# A helical minibinder on the sheet of a pyridoxamine 5'-phosphate oxidase family protein

The target, a pyridoxamine 5'-phosphate oxidase family protein from a Gammaproteobacteria bacterium, has the sequence: MDTTIAGAIAERGTLAYLISVGDDGPHTGNVQVELRGPRLYCALGTSASRNVGVQPAVSLLWPPEDPRGYALIVNGTVETGTVPDQAGDAGLVPIRLTKAVWHRPGLPTDPSSPCTSDCVRVEIGASA

The 63-residue starting binder has the sequence: SSSDDEDDELQRKLHQKMIAWYLENGGKIEGVTVEKVKKMSSEQAEDYAIQVALELVAKFAQN

Backbone model:
């Protein structure tokens, strides 16, 4: 279980679930992501695009491979107005990553953890 | 830094909205009411929101 964001995504692959929330509640859909520095890039569908227009925070989820395994949870904020310019990348948006964790039910592996479950922080690298 | 505080607030609101929606749409989380959601810290909200997120993903995948 890698504790860097690049290593974690390499372990789980580039297909994730994007969760966004708008006036009609949460929307969940599959996205292909590409890590470029402290950002993930992906295309947003219609519902996700509308939701991030209401508020830009999202979560990305790789579900556990086994019922008792770790999920990978990555939080971020969509940076509207910074869409790649043209050509084949139209519609890709950057998601500035803010926090990433491996998560499963149960007591924390690190007893100093503030989590009520088993969370392991994943390093994102330079952000902001 | 101010960006960390702003990001925490945005994520807390996202997580709270997910939990509230879940409870309003027939979901149940032991010991959690809509009023309690409004008072959650970022860490509490994230923990419960992860539970909701896993259920949303399972429903989408149609196990």
């Amino acid at each position: 279980m890698d504790t860097t964001i690049a290593g974690a995504i390499a372990e789980r692959g580039t297909l994730a679930y994007l969760i966004s929330v708008g006036d009609d509640g949460p929307h969940t859909g599959n996205v292909q992501v590409e890590l470029r520095g402290p950002r993930l890039y992906c295309a947003l569908g219609t519902s996700a695009s509308r939701n991030v227009g209401v508020q830009p925070a999202v979560s990305l989820l790789w579900p556990p491979e086994d019922p008792r395994g770790y999920a990978l949870i990555v939080n971020g904020t969509v940076e509207t107005g910074t869409v790649p310019d043209q050509a084949g990348d139209a519609g890709l948006v950057p998601i500035r990553l803010t926090k990433a964790v491996w998560h499963r039910p149960g007591l924390p592996t690190d007893p100093s953890s503030p989590c009520t479950s088993d969370c392991v922080r994943v390093e994102i690298g330079a952000s902001a | 830094s101010s960006s960390d505080d702003e990001d925490d607030e945005l994520q807390r609101k996202l997580h709270q909205k997910m939990i509230a929606w879940y409870l309003e749409n027939g979901g149940k989380i032991e010991g959690v009411t809509v009023e309690k959601v409004k008072k959650m810290s970022s860490e509490q909200a994230e923990d419960y929101a992860i539970q909701v997120a896993l259920e949303l993903v399972a429903k989408f995948a149609q196990n």

The site is mostly β-strand. Binder helix 1 runs past target P26, V21, P56 to V58, N75 and R96. Helix 3 crosses target Y17, L61, I73, K99 and H103 and reaches the loop around T116. All structures and outcomes here are computational predictions, and real binding may differ. Each variant is built on the incumbent, the best design so far, and compared with it.

## The ends of helix 3 and the face of helix 1

The E46I change is expected to reduce affinity sharply. Binder E46 hydrogen-bonds to target N75 and lies against K99, with which it forms a salt bridge. Isoleucine has neither the charge nor a polar group, and it only grazes N75. Losing these polar interactions is the likely cost, and the starting design remains the incumbent.

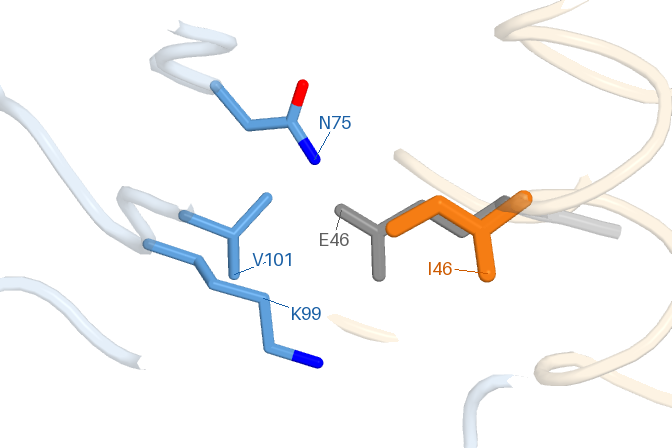
E46I beside target N75, K99 and V101, with the old side chain in gray, the new one in orange and target residues in blue. Here and below, any dashes link polar atoms that lie close in one sampled model; the description keeps to bonds found in a majority of the models.

D7N/L14M/M18Q/I50F is expected to lower affinity and is dropped. Binder N7 loses the salt bridge to target R96, and Q18 only brushes I19, where methionine packs. F50 keeps target I73 but trades H103 for V101, while M14 extends its reach to I19 and Q55. The lost charge and weaker nonpolar packing are plausible causes, though this variant cannot separate them.

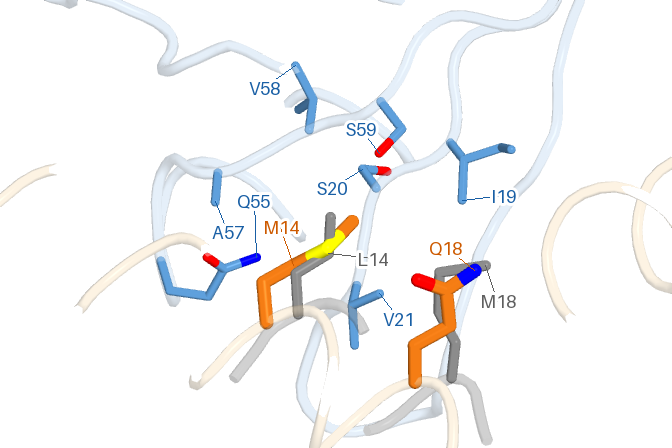
L14M and M18Q near target I19, V21, Q55, A57 and V58.

With F60N, expected affinity is about the same, and the incumbent stays. The binder's phenylalanine covers target Y17, T28 and G29, whereas asparagine hardly reaches Y17. Binder L56 picks up T28, which may compensate, or this end of the helix may simply contribute little.

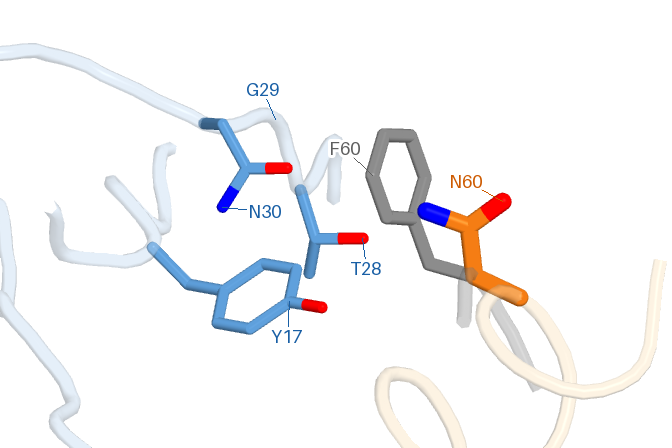
F60N next to target Y17, T28, G29 and N30.

Q11M/Q51K is expected to enhance affinity and becomes the incumbent. Binder Q11 hydrogen-bonds to the backbone of target V58 and G76; methionine gives this up and rests against A57 and N75. On helix 3, Q51 has no stable partner, but the longer lysine hydrogen-bonds to target T116. Either the nonpolar packing or the new loop contact could explain the gain.

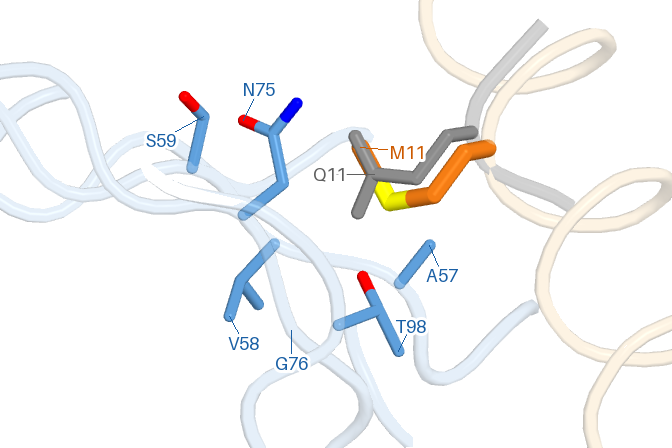
Q11M among target A57, V58, N75 and G76.

## Helix 3 over target Y17 and L61

A large drop in affinity is expected for V57S/A61L, which is discarded. In the incumbent, binder V57 sits on target Y17 and L61, and A61 just skims Y17. The variant cannot be placed on the target with confidence, so its contacts are unknown. A small, polar serine would plausibly cover this hydrophobic patch poorly, but the added leucine may also matter.

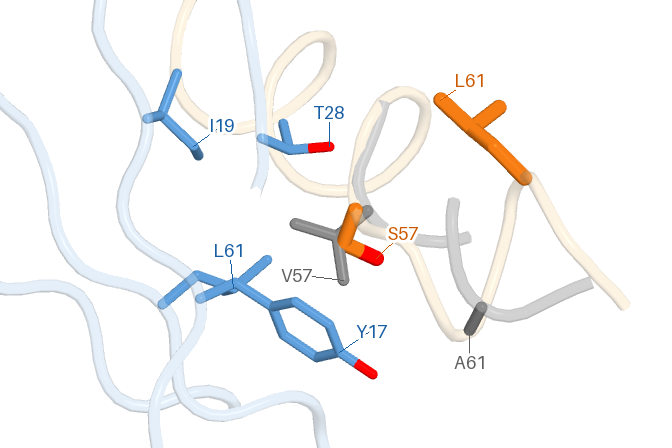
V57S and A61L by target Y17, I19, T28 and L61.

K51L/V57R is also expected to reduce affinity greatly and is not kept. Again, no reliable bound arrangement emerges. Leucine cannot make binder K51's hydrogen bond to target T116, and arginine brings a bulky charge to valine's nonpolar seat. Both variants that make position 57 polar fare badly, which suggests a need for hydrophobicity, although neither tests it alone.

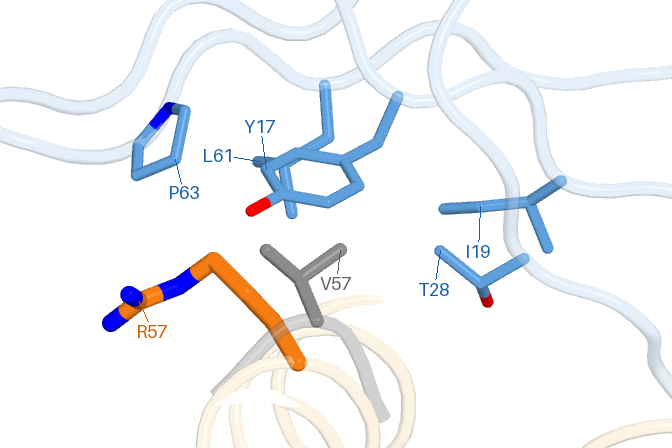
V57R with target Y17, I19, L61 and P63.

L54I is expected to weaken affinity, so leucine stays. Both side chains contact target L61, and the contacts offer little explanation beyond binder F60 losing G29. Isoleucine branches closer to the backbone and favors helices less, which may subtly shift helix 3.

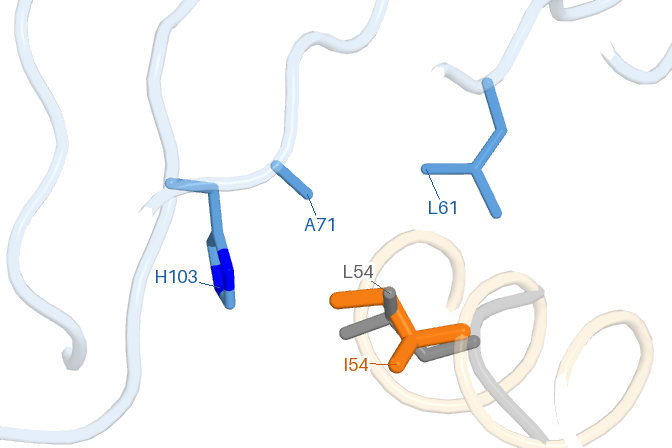
L54I near target L61, A71 and H103.

## Helix 1 and the start of helix 3

For D7E/M11V/E43I/D47Y, affinity is expected to fall, and none of the changes carries forward. Binder E7 preserves the salt bridge to target R96, but the shorter V11 loses A57. I43 adds target C115 to its contact with P114. Y47 lies against H103 and S117, abandoning aspartate's hydrogen bonds to T116. Added packing may be a poor exchange for those bonds, though the shortened side chain at 11 is another candidate.

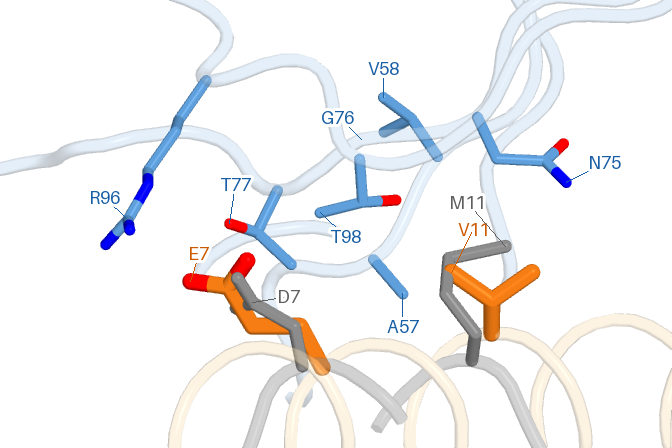
D7E and M11V alongside target A57, N75, T77, R96 and T98.

On its own, L14M is expected to enhance affinity, giving a new incumbent. Binder L14 contacts target V21, A57 and V58. Methionine keeps these and adds I19 and Q55, so its longer, flexible chain probably fills the space more completely. Nearby, binder K17 gains a salt bridge to target D23, and M18 shifts from I19 to V21. The earlier D7N/L14M/M18Q/I50F variant shows how a useful change can be hidden by its companions.

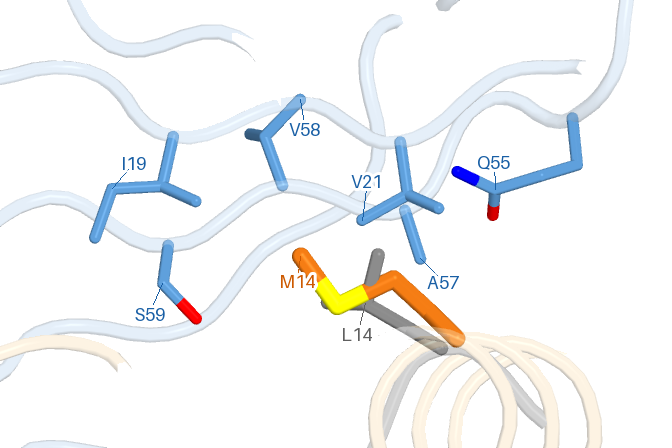
L14M amid target I19, V21, Q55, A57 and V58.

## The middle of helix 3

I50F alone is expected to leave affinity essentially unchanged and is not adopted here. The binder's new ring retains target I73 and H103 and adds V101, so there appears to be room for it, without a clear benefit. Together with L14M, this result points toward D7N or M18Q as the liability in the earlier combination, although the background now differs.

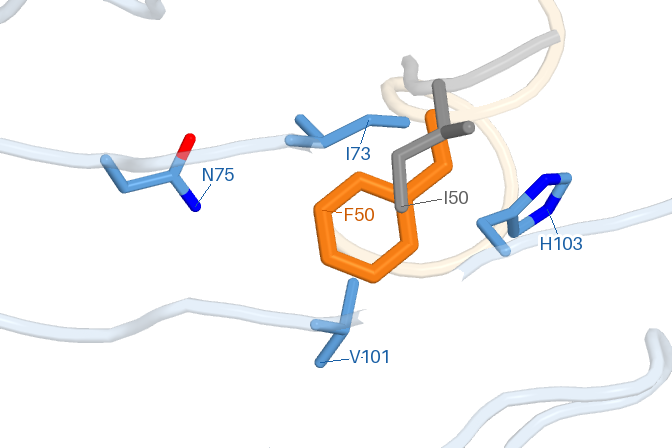
I50F facing target I73, N75, V101 and H103.

A53P/L56V is expected to cut affinity severely and is set aside. Binder A53 lightly touches target I19 and L61, and L56 leans on P26; neither replacement holds a contact. Binder V57 also loses Y17 and L61, and F60 loses Y17. Proline lacks the backbone NH needed within a helix, so distortion of helix 3 could explain this spreading loss, perhaps aggravated by the shorter valine.

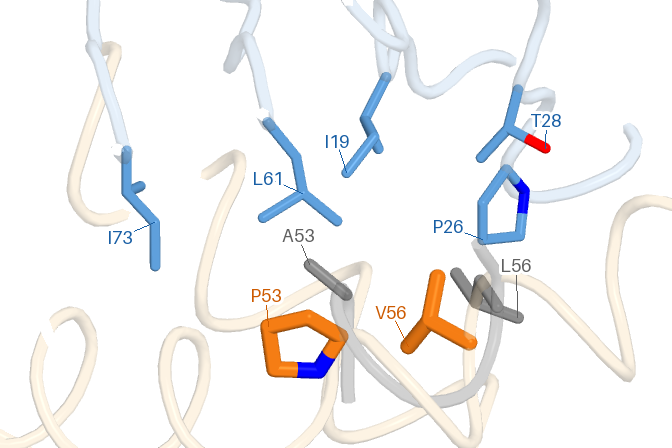
A53P and L56V near target I19, P26, T28 and L61.

Affinity is expected to rise with D7E/I50F/L54H/A61M, which takes over as the incumbent. Binder E7 keeps the R96 salt bridge while losing T77 and T98, and F50 spans target I73, N75, V101 and H103. H54 leaves target L61 to pack against H103 and hydrogen-bond with it. M61 settles on Y17 and P63, largely beyond alanine's reach. Since I50F alone is neutral, the new contacts at 54 and 61 are attractive explanations, but neither is isolated.

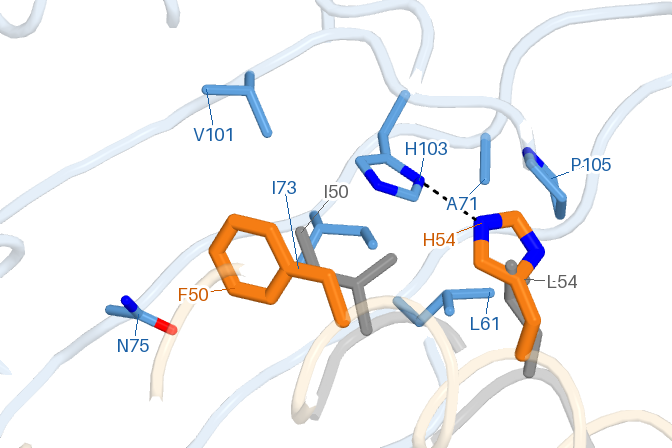
I50F and L54H with target L61, I73, V101 and H103.

## Across both helices

M11F/K17I/F50Y/L56I is expected to make little difference to affinity, and the incumbent holds. Binder F11 extends to target T77 and T98, I17 adds G25, and I56 adds I19 while keeping P26. Against that, Y50 loses target N75, binder M14 loses I19 and Q55, and W21 loses G25. Gains and losses may cancel, or these positions may accept several hydrophobic shapes.

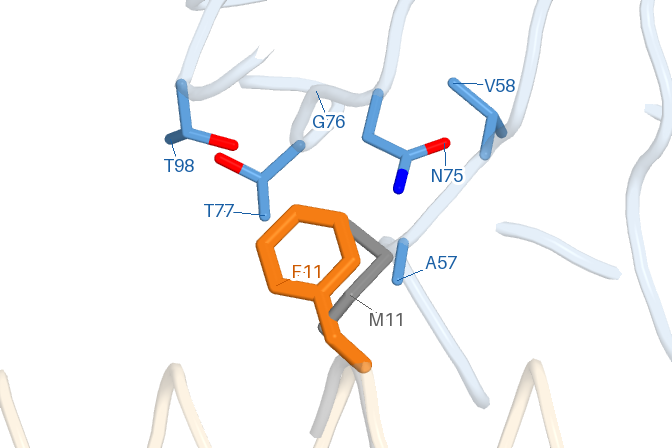
M11F by target A57, N75, G76, T77 and T98.

L10F/E46Q/D47S/A53F is expected to reduce affinity substantially and goes no further. Binder F10 still meets target P56, and S47 still hydrogen-bonds to T116. Q46 retains the N75 hydrogen bond but cannot form the K99 salt bridge, echoing E46I. F53 presses against target I19, S59 and I73, while binder M14 and M18 both lose I19. The missing charge, crowding by the ring, or both may be responsible.

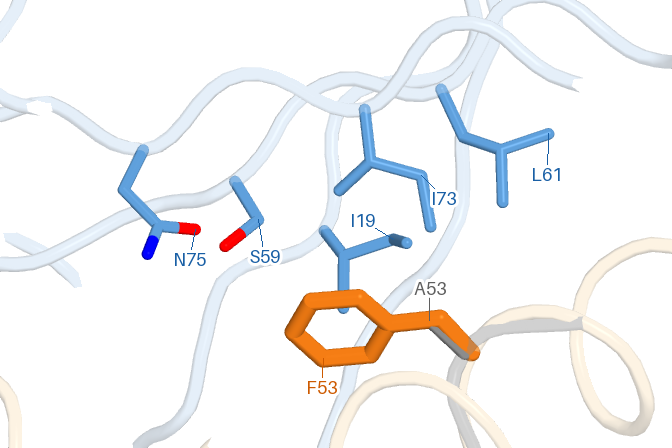
A53F among target I19, S59, L61 and I73.

## The edges of the site

Expected affinity hardly moves with F60M, so phenylalanine remains. Binder M60 covers the same target Y17, T28 and G29. As asparagine is also tolerated, this position seems to have no special need for an aromatic ring.

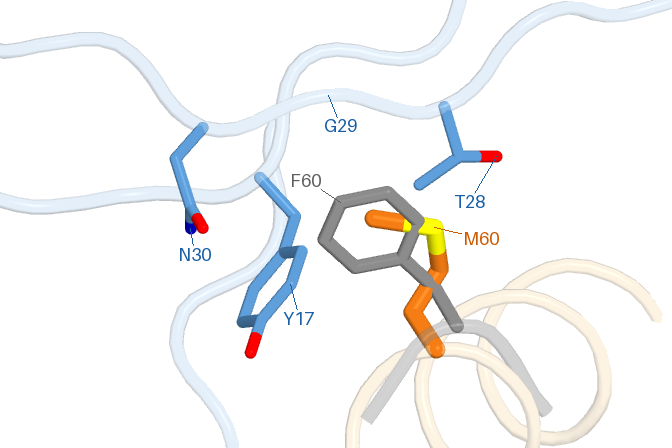
F60M over target Y17, T28, G29 and N30.

L10A is likewise expected to be neutral for affinity and is not retained. The binder's leucine rests on target P56, whereas alanine only grazes Q55 and A57. That packing is apparently dispensable.

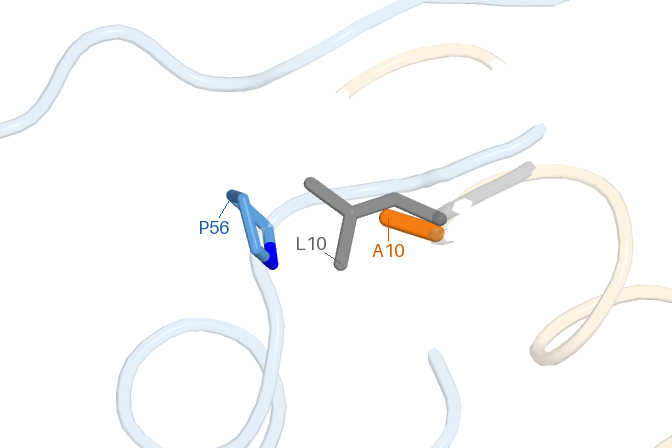
L10A beside target P56.

## The design and the site as a whole

The best design carries D7E/Q11M/L14M/I50F/Q51K/L54H/A61M. It has a confidently modelled interface and is expected to bind far better than the start.

Its sequence is: SSSDDEEDELMRKMHQKMIAWYLENGGKIEGVTVEKVKKMSSEQAEDYAFKVAHELVAKFMQN

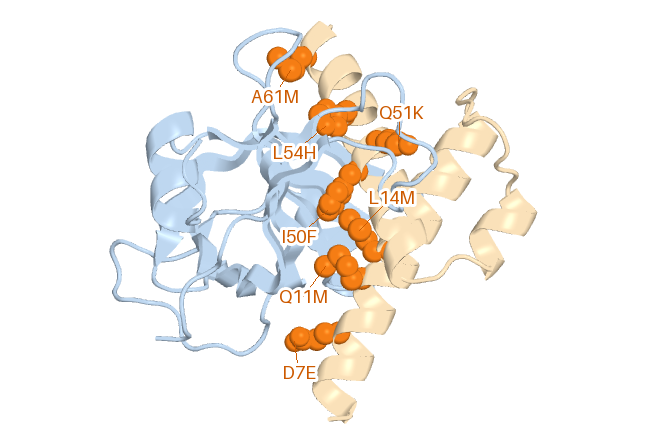
The whole final complex, with the target in pale blue, the binder in pale orange and side chains that differ from the start as orange spheres.

On helix 1, the predictions favor methionine at binder position 14, reaching across target I19, V21, A57 and V58. With less certainty, they favor sizeable hydrophobic residues at 11 and 18 and an acid at 7 facing target R96.

On helix 3, the clearest preference is for glutamate at 46, paired with target K99 and N75. Variants that keep valine at 57 over target Y17 and L61, and hydrogen bonds from binder D47 and K51 to T116, are also favored, though these positions are only changed in combinations. Position 50 accepts isoleucine or phenylalanine over target I73. Binder H54 against target H103 and M61 against Y17 and P63 are supported as part of a group. Positions 10 and 60 appear forgiving.

The predictions argue against removing the charge at 46 or placing isoleucine at 54, and more tentatively against polar residues at 57 and proline or a bulky ring at 53.